Mutating a nanobody against a HicB family antitoxin

The target was a type II toxin-antitoxin system HicB family antitoxin from Pseudomonadota.

Target sequence: MNNKMTYAGFYNDKHGVTMLARVVLDGWLFGFIPDTEDCAGWQLGQMQALTEKIEAEWDKYGNLPSRLPPELRERHTALYKMAVDRAREKGWDPELGEDE

Starting nanobody, numbered sequentially: QVQLVESGGGLVQPGGSLRLSCAASGFPFSSHNMIWVRQAPGKGPEWIAYIDSDGSVMRDDSTKGRFTISRDNAKNTLYLQMTSLKPEDTALYYCARFDFYRLQIDYRGPGTQVTVSS

Structure prediction before any mutation:
Amino acid sequence: MNNKMTYAGFYNDKHGVTMLARVVLDGWLFGFIPDTEDCAGWQLGQMQALTEKIEAEWDKYGNLPSRLPPELRERHTALYKMAVDRAREKGWDPELGEDE
Amino acid sequence: QVQLVESGGGLVQPGGSLRLSCAASGFPFSSHNMIWVRQAPGKGPEWIAYIDSDGSVMRDDSTKGRFTISRDNAKNTLYLQMTSLKPEDTALYYCARFDFYRLQIDYRGPGTQVTVSS
């Protein structure tokens, strides 16, 4: 077998707000995946294809959250706050223990 | 110059464990995605486990959780912890730098042999 590697999904990603976790968050942000989908069981090719769609969408906004339309900007802030809060609740400490 | 050097292979009995290491140099290891690949004689390469620069992993379900990829960015080292080894795990194991956008290996090490036999 060549490969069937899969992602554990955003809700099972125990490594904090990782690169793959951010792919899910932005997929939700831009509506490329439904809010019931956290990419559990997705293969590398599926995650990469979603990443390409996300990057094409970010290009429209200069790759800056501050350039998002107000509704998307508020959604971006809410999604990433949720992700950080969830990660910290599970013991993730990205740069710190000192941030507080 | 990019270097990846694997170690930790050898002969082990069925049911045994091995920890493979991959020492990286010549590039910013902490900012690169990495993969373990195995290749048995006469067979195609098999991607076993992937880890992004932030430590998130993807693994081959066919190994049923027996193999765990990890990294220590401070030591520029990638690891593969192998448990409950079976004769069918016999292969050359190598680490590789992975280009996520192209879904391709862009550099690999020479590999370390794992032989599982009575």

Every structure and binding effect described here was predicted by computation, not measured.

1. The first trial made F100L in the binder's CDR3, where phenylalanine lay against target L20, L44, M47, Q48 and T51. With F100L, the binder was expected to bind less tightly, so the starting sequence remained the working design. The variant could not be placed reliably on the target. Leucine probably covered this broad, partly hydrophobic patch less fully than the ring.

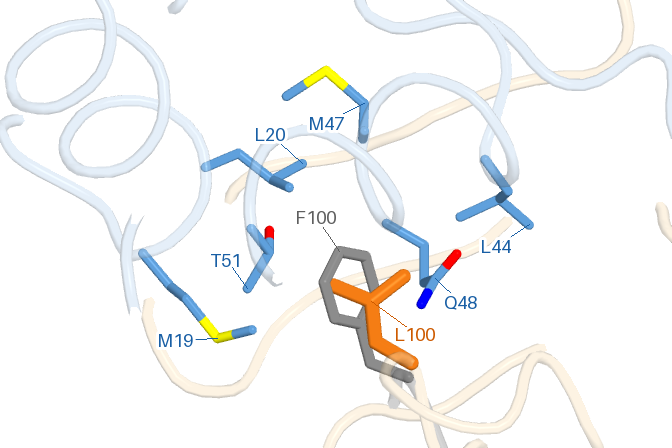
F100L beside target M19, L20, L44, M47, Q48 and T51, with the old side chain gray, the new one orange and target residues blue. Each close-up shows one of several predicted models, with close polar atoms joined by dashes; some don't hold up in repeat predictions, and the text doesn't count them.

2. F98L and Y101V replaced two CDR3 aromatics. Binder F98 touched target L44, while Y101 rested on target T51 and E55, hydrogen bonding to E55 and, through its backbone, to Q48. The prediction was a worse binder, and the pair was dropped. No dependable pose emerged. Both replacements were smaller and valine lacked a hydroxyl, so either could have been responsible.

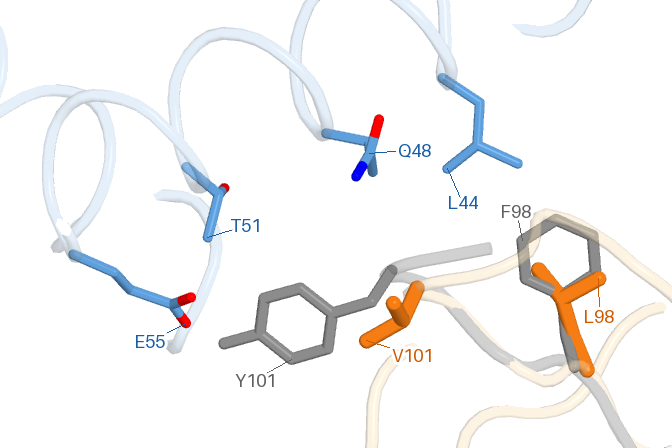
Y101V and F98L with target L44, Q48, T51 and E55.

3. S56R came with F100M. In CDR2, S56 hydrogen bonded to target D13 and sat against T18 and L20, while binder F100 covered the patch around target M47. The binder ended up with far worse predicted binding, and neither mutation was kept. Its placement was uncertain. Arginine may have crowded the serine's site, and methionine lacked the ring's flat face.

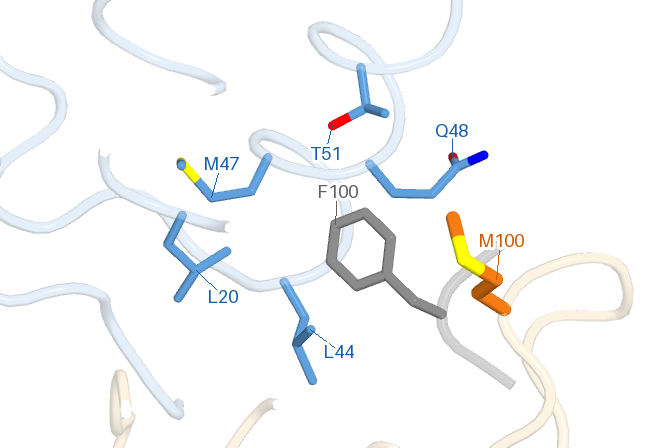
F100M, overlaid on the earlier pose, with target L20, L44, M47, Q48 and T51.

4. P28T changed a CDR1 proline that made no lasting target contact. Relative to the working design, it did not appreciably alter the modelled association and was not adopted. Threonine made no lasting contact either, consistent with a position outside the interface.

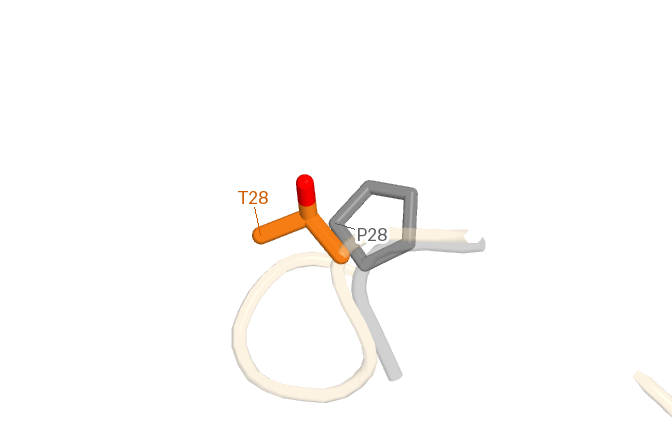
P28T, with no target residue near enough to show.

5. V57F and R59W put large aromatics into CDR2. V57 only grazed target T6, Y7 and H15, and binder R59 shared a backbone-to-backbone hydrogen bond with target T6. In silico, affinity declined, and the pair was discarded. The variant had no trustworthy pose, but added bulk at either site might have disturbed the backbone pairing.

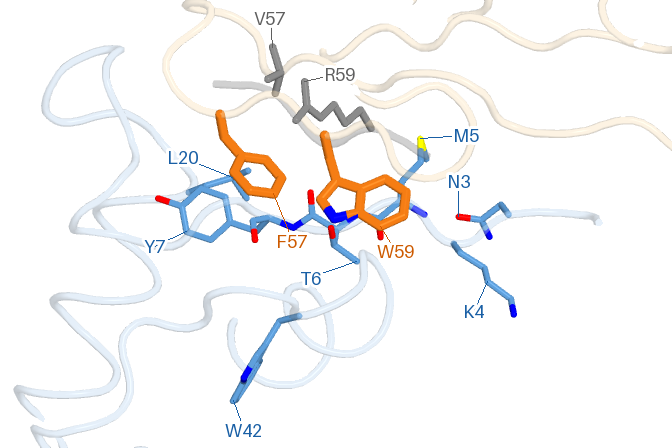
R59W and V57F, overlaid on the earlier pose, with target residues including M5, T6, Y7 and W42.

6. N33L altered a CDR1 asparagine that lightly brushed target M19. Its predicted effect was to weaken binding greatly, so asparagine stayed. No reliable pose was found, and the loss of so faint a contact did not explain so large an effect.

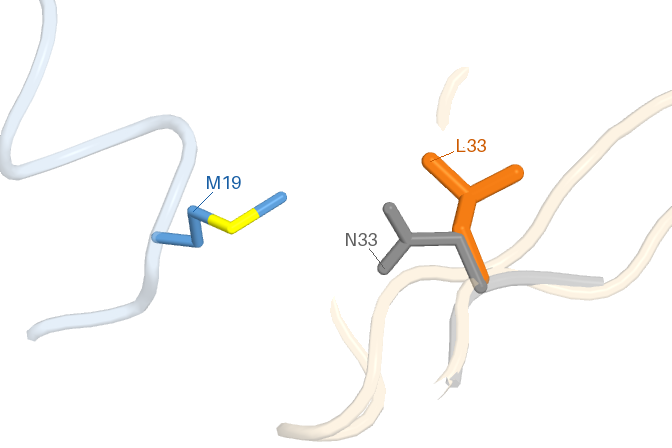
N33L, overlaid on the earlier pose, with target M19.

7. S56N enlarged the binder serine that bonded to target D13 and nestled against T18 and L20. With S56N, the binder was expected to bind less tightly, and serine was retained. The new contacts were uncertain. Since asparagine can also donate hydrogen bonds, the site probably needed serine's size and geometry, which would fit the S56R trial too.

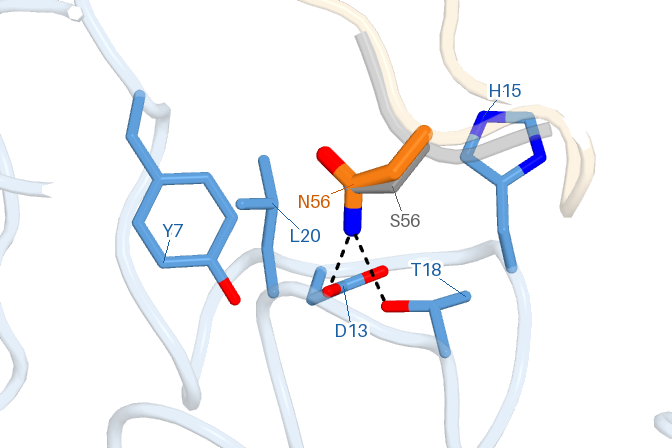
S56N with target Y7, D13, H15, T18 and L20.

8. P28T returned alongside M58L. Binder P28 lay outside the interface, whereas M58 in CDR2 touched target M5, T6, Y7, L20, Q43 and L44. The prediction was a better binder, and this became the working design. T28 made no lasting contact, L58 kept all of methionine's partners except L20, and binder W47 lost its contact with target L44. Because P28T alone had been neutral, M58L was the likelier contributor, perhaps by filling a hydrophobic site with a less flexible side chain.

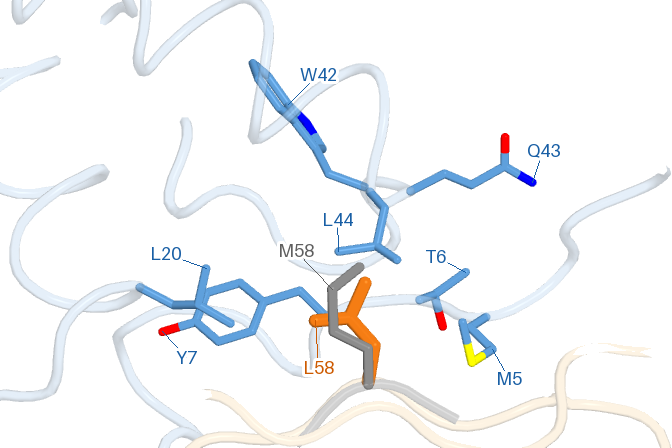
M58L with target M5, T6, Y7, L20, W42, Q43 and L44.

9. G55H was paired with L103F. The backbone of G55 in CDR2 hydrogen bonded to target H15, and L103 in CDR3 leaned on target L44, G45 and Q48. The binder ended up binding worse in the model, and both mutations were set aside. The pose was unreliable. Histidine may have strained a turn suited to glycine, or phenylalanine may have fitted poorly against the target helix.

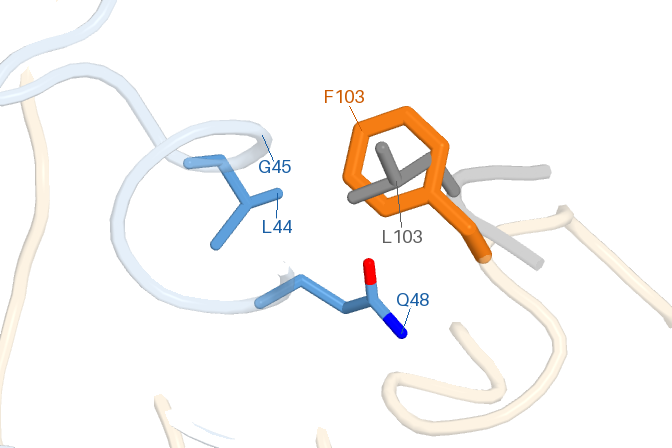
L103F with target L44, G45 and Q48.

10. D99N removed a negative charge from a CDR3 position with no persistent target contact. Relative to the working design, it left the computed association about the same and was not adopted. Asparagine did not engage the target either, suggesting that this charge mattered little by itself.

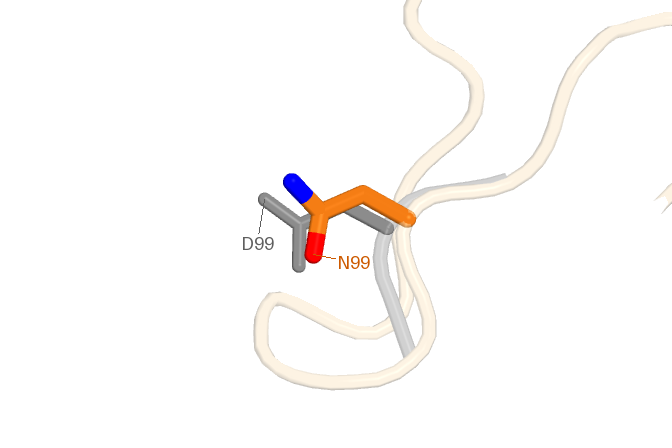
D99N, with no target residue near enough to show.

11. D99N was tried again with D106E, which lengthened another CDR3 aspartate lacking persistent target contact. In silico, affinity improved, and both mutations entered the working design. Neither new residue engaged the target, and binder D52 lost a hydrogen bond to the backbone of target L20, so the contacts did not explain the gain. Comparison with trial 10 implicated D106E, either alone or in cooperation with D99N.

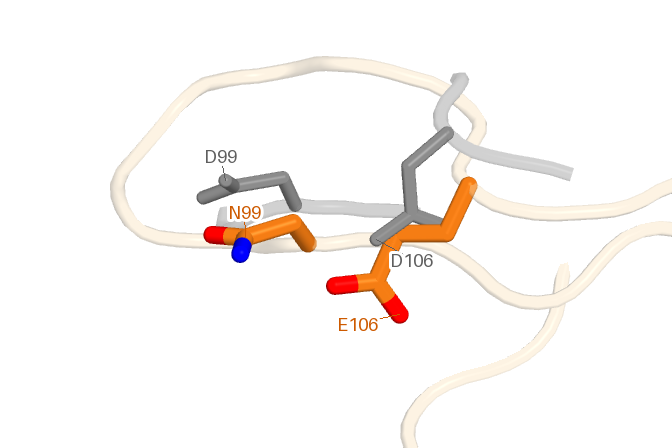
D99N and D106E, with no target residue near enough to show.

12. L58E and L103N made two binder leucines polar. L58 touched target M5, T6, Y7, Q43 and L44, and L103 touched target L44, G45 and Q48. Their predicted effect was to weaken binding sharply, so both leucines stayed. The variant could not be positioned with confidence. Burying a charge or an amide near target L44 probably meant giving up water without finding polar partners, though the two effects were not separated.

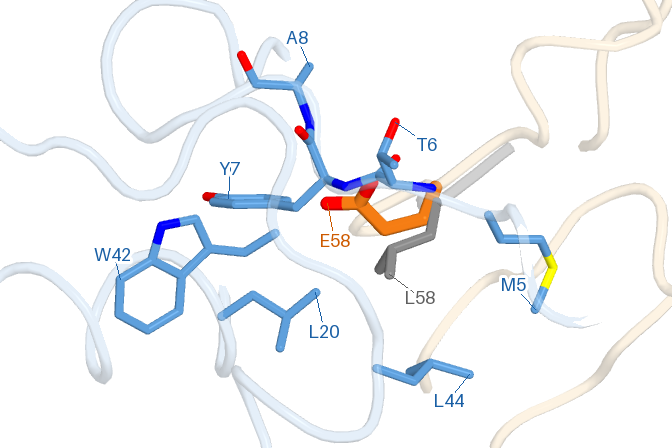
L58E, overlaid on the earlier pose, with target residues including M5, Y7, L20 and L44.

13. D54Y replaced a CDR2 aspartate that touched target T18, hydrogen bonded to the M19 backbone and formed a salt bridge with R22. With D54Y, the binder was expected to bind far less tightly, and the mutation was rejected. Tyrosine lay against target M19 and made neither polar interaction. Binder S56 gained a hydrogen bond to target T18, while binder L58 lost target Q43. The ring may have been too bulky for the loop to seat well.

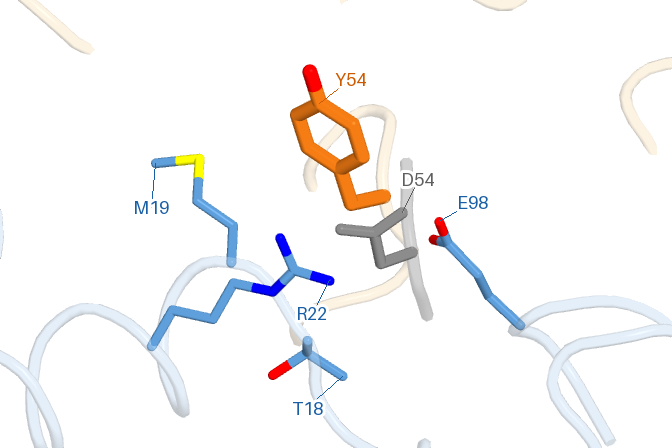
D54Y with target T18, M19, R22 and E98.

14. S31R added a positive charge at a CDR1 position with no stable target contact. The binder ended up with about the same predicted binding, and serine was kept. Arginine also found no stable partner, which probably explained the indifference.

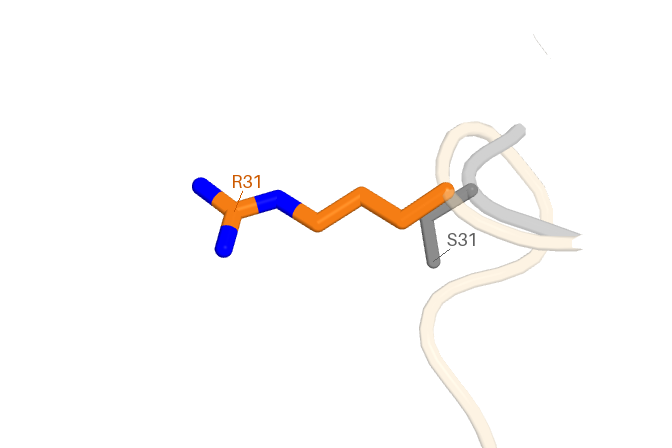
S31R, with no target residue near enough to show.

15. D54G removed the side chain of the binder aspartate that engaged target T18, M19 and R22. Relative to the working design, it strengthened the modelled association and was carried forward. Glycine only skimmed target H15 and T18, but binder D52 gained hydrogen bonds to the backbones of target M19 and L20, plus packing against L20. Binder I35 lost its contact with target M5. Glycine's small size and backbone freedom may have let D52 settle into place. The salt bridge thus appeared dispensable, making bulk the likelier problem with tyrosine.

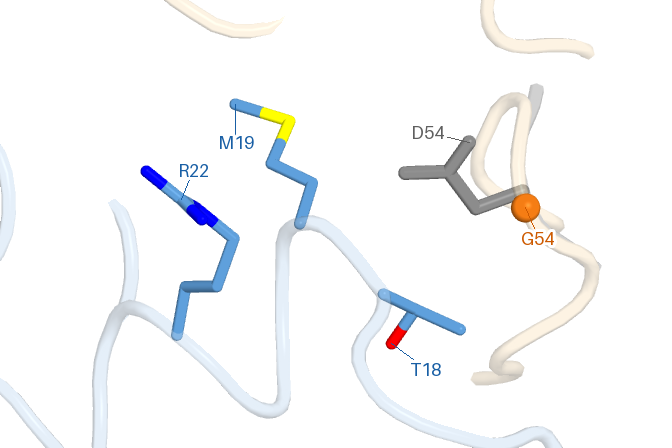
D54G with target T18, M19 and R22.

16. F100L and L103F exchanged two CDR3 side chains. F100 now touched target M19, L44, M47, Q48 and T51, and L103 touched target L44, G45 and Q48. In silico, affinity declined steeply, and the swap was discarded. L100 reached only target L44 and Q48, while F103 gained no new partners. Binder Y101 lost target M19 and its hydrogen bond to E55, and binder L58 lost target Q43, although binder Y50 picked up target L20. As in trial 1, position 100 seemed to need its ring, and one at 103 was no substitute.

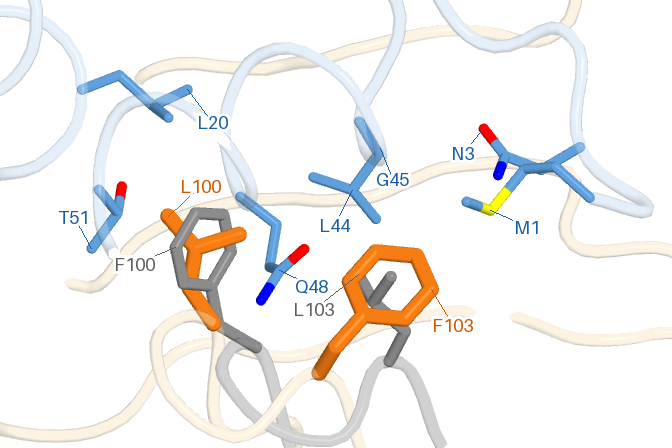
F100L and L103F with target residues including L44, G45, Q48 and T51.

17. Y50R was combined with Y101F. In CDR2, Y50 rested on target M5 and L44. Binder Y101 touched target M19, T51 and E55 and hydrogen bonded to Q48 and E55. The pair's predicted effect was to weaken binding greatly, and both tyrosines stayed. No convincing pose resulted. A charge beside hydrophobic residues, the loss of a hydroxyl for target E55, or both could have been the cause.

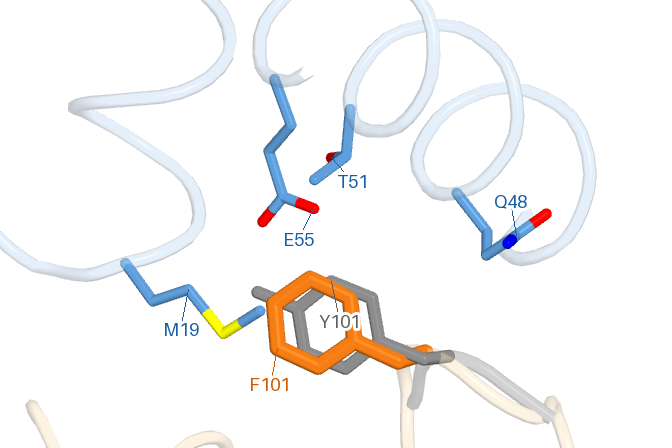
Y101F, overlaid on the earlier pose, with target M19, Q48, T51 and E55.

18. R59G removed the side chain of the CDR2 residue whose backbone paired with target T6. With R59G, the binder was expected to bind about as tightly, and the working design was unchanged. Glycine kept the hydrogen bond, suggesting that this position contributed mainly through its backbone.

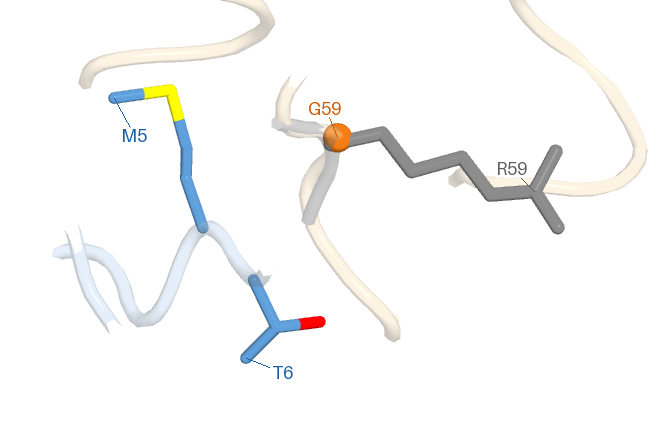
R59G with target M5 and T6.

The best design carried P28T, D54G, M58L, D99N and D106E. It was predicted to bind far better than the starting nanobody, with moderate confidence in its modelled interface.

Final sequence: QVQLVESGGGLVQPGGSLRLSCAASGFTFSSHNMIWVRQAPGKGPEWIAYIDSGGSVLRDDSTKGRFTISRDNAKNTLYLQMTSLKPEDTALYYCARFNFYRLQIEYRGPGTQVTVSS

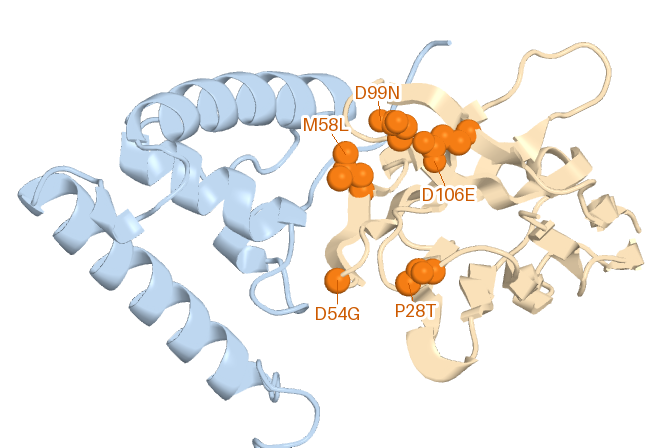
The final complex, with the target pale blue, the binder pale orange and side chains that differ from the start as orange spheres.

The predictions favored hydrophobic and aromatic side chains around target M5 and L44, supplied by binder W47, Y50, L58, F98 and L103. They favored phenylalanine at binder position 100, spanning the target helix from L44 to T51, and the best design kept a tyrosine at 101 that bonded to target E55. In CDR2 they favored compact residues: D52 against the backbone of target M19 and L20, glycine at 54, G55 beside target H15, and S56 bonding to target D13 and T18. The backbone of binder R59, together with framework D61, held target T6. Binder N99 and E106 helped as a pair without lasting target contact.

The binder mutations to avoid, on these predictions, were larger side chains at 54 or 56 and leucine at 33 or 100. Charges at 50 or 58, a polar residue at 103, added bulk at 55, 57, 59 or 103, and replacement of F98 or Y101 also looked unfavorable, though each was tested only alongside another mutation.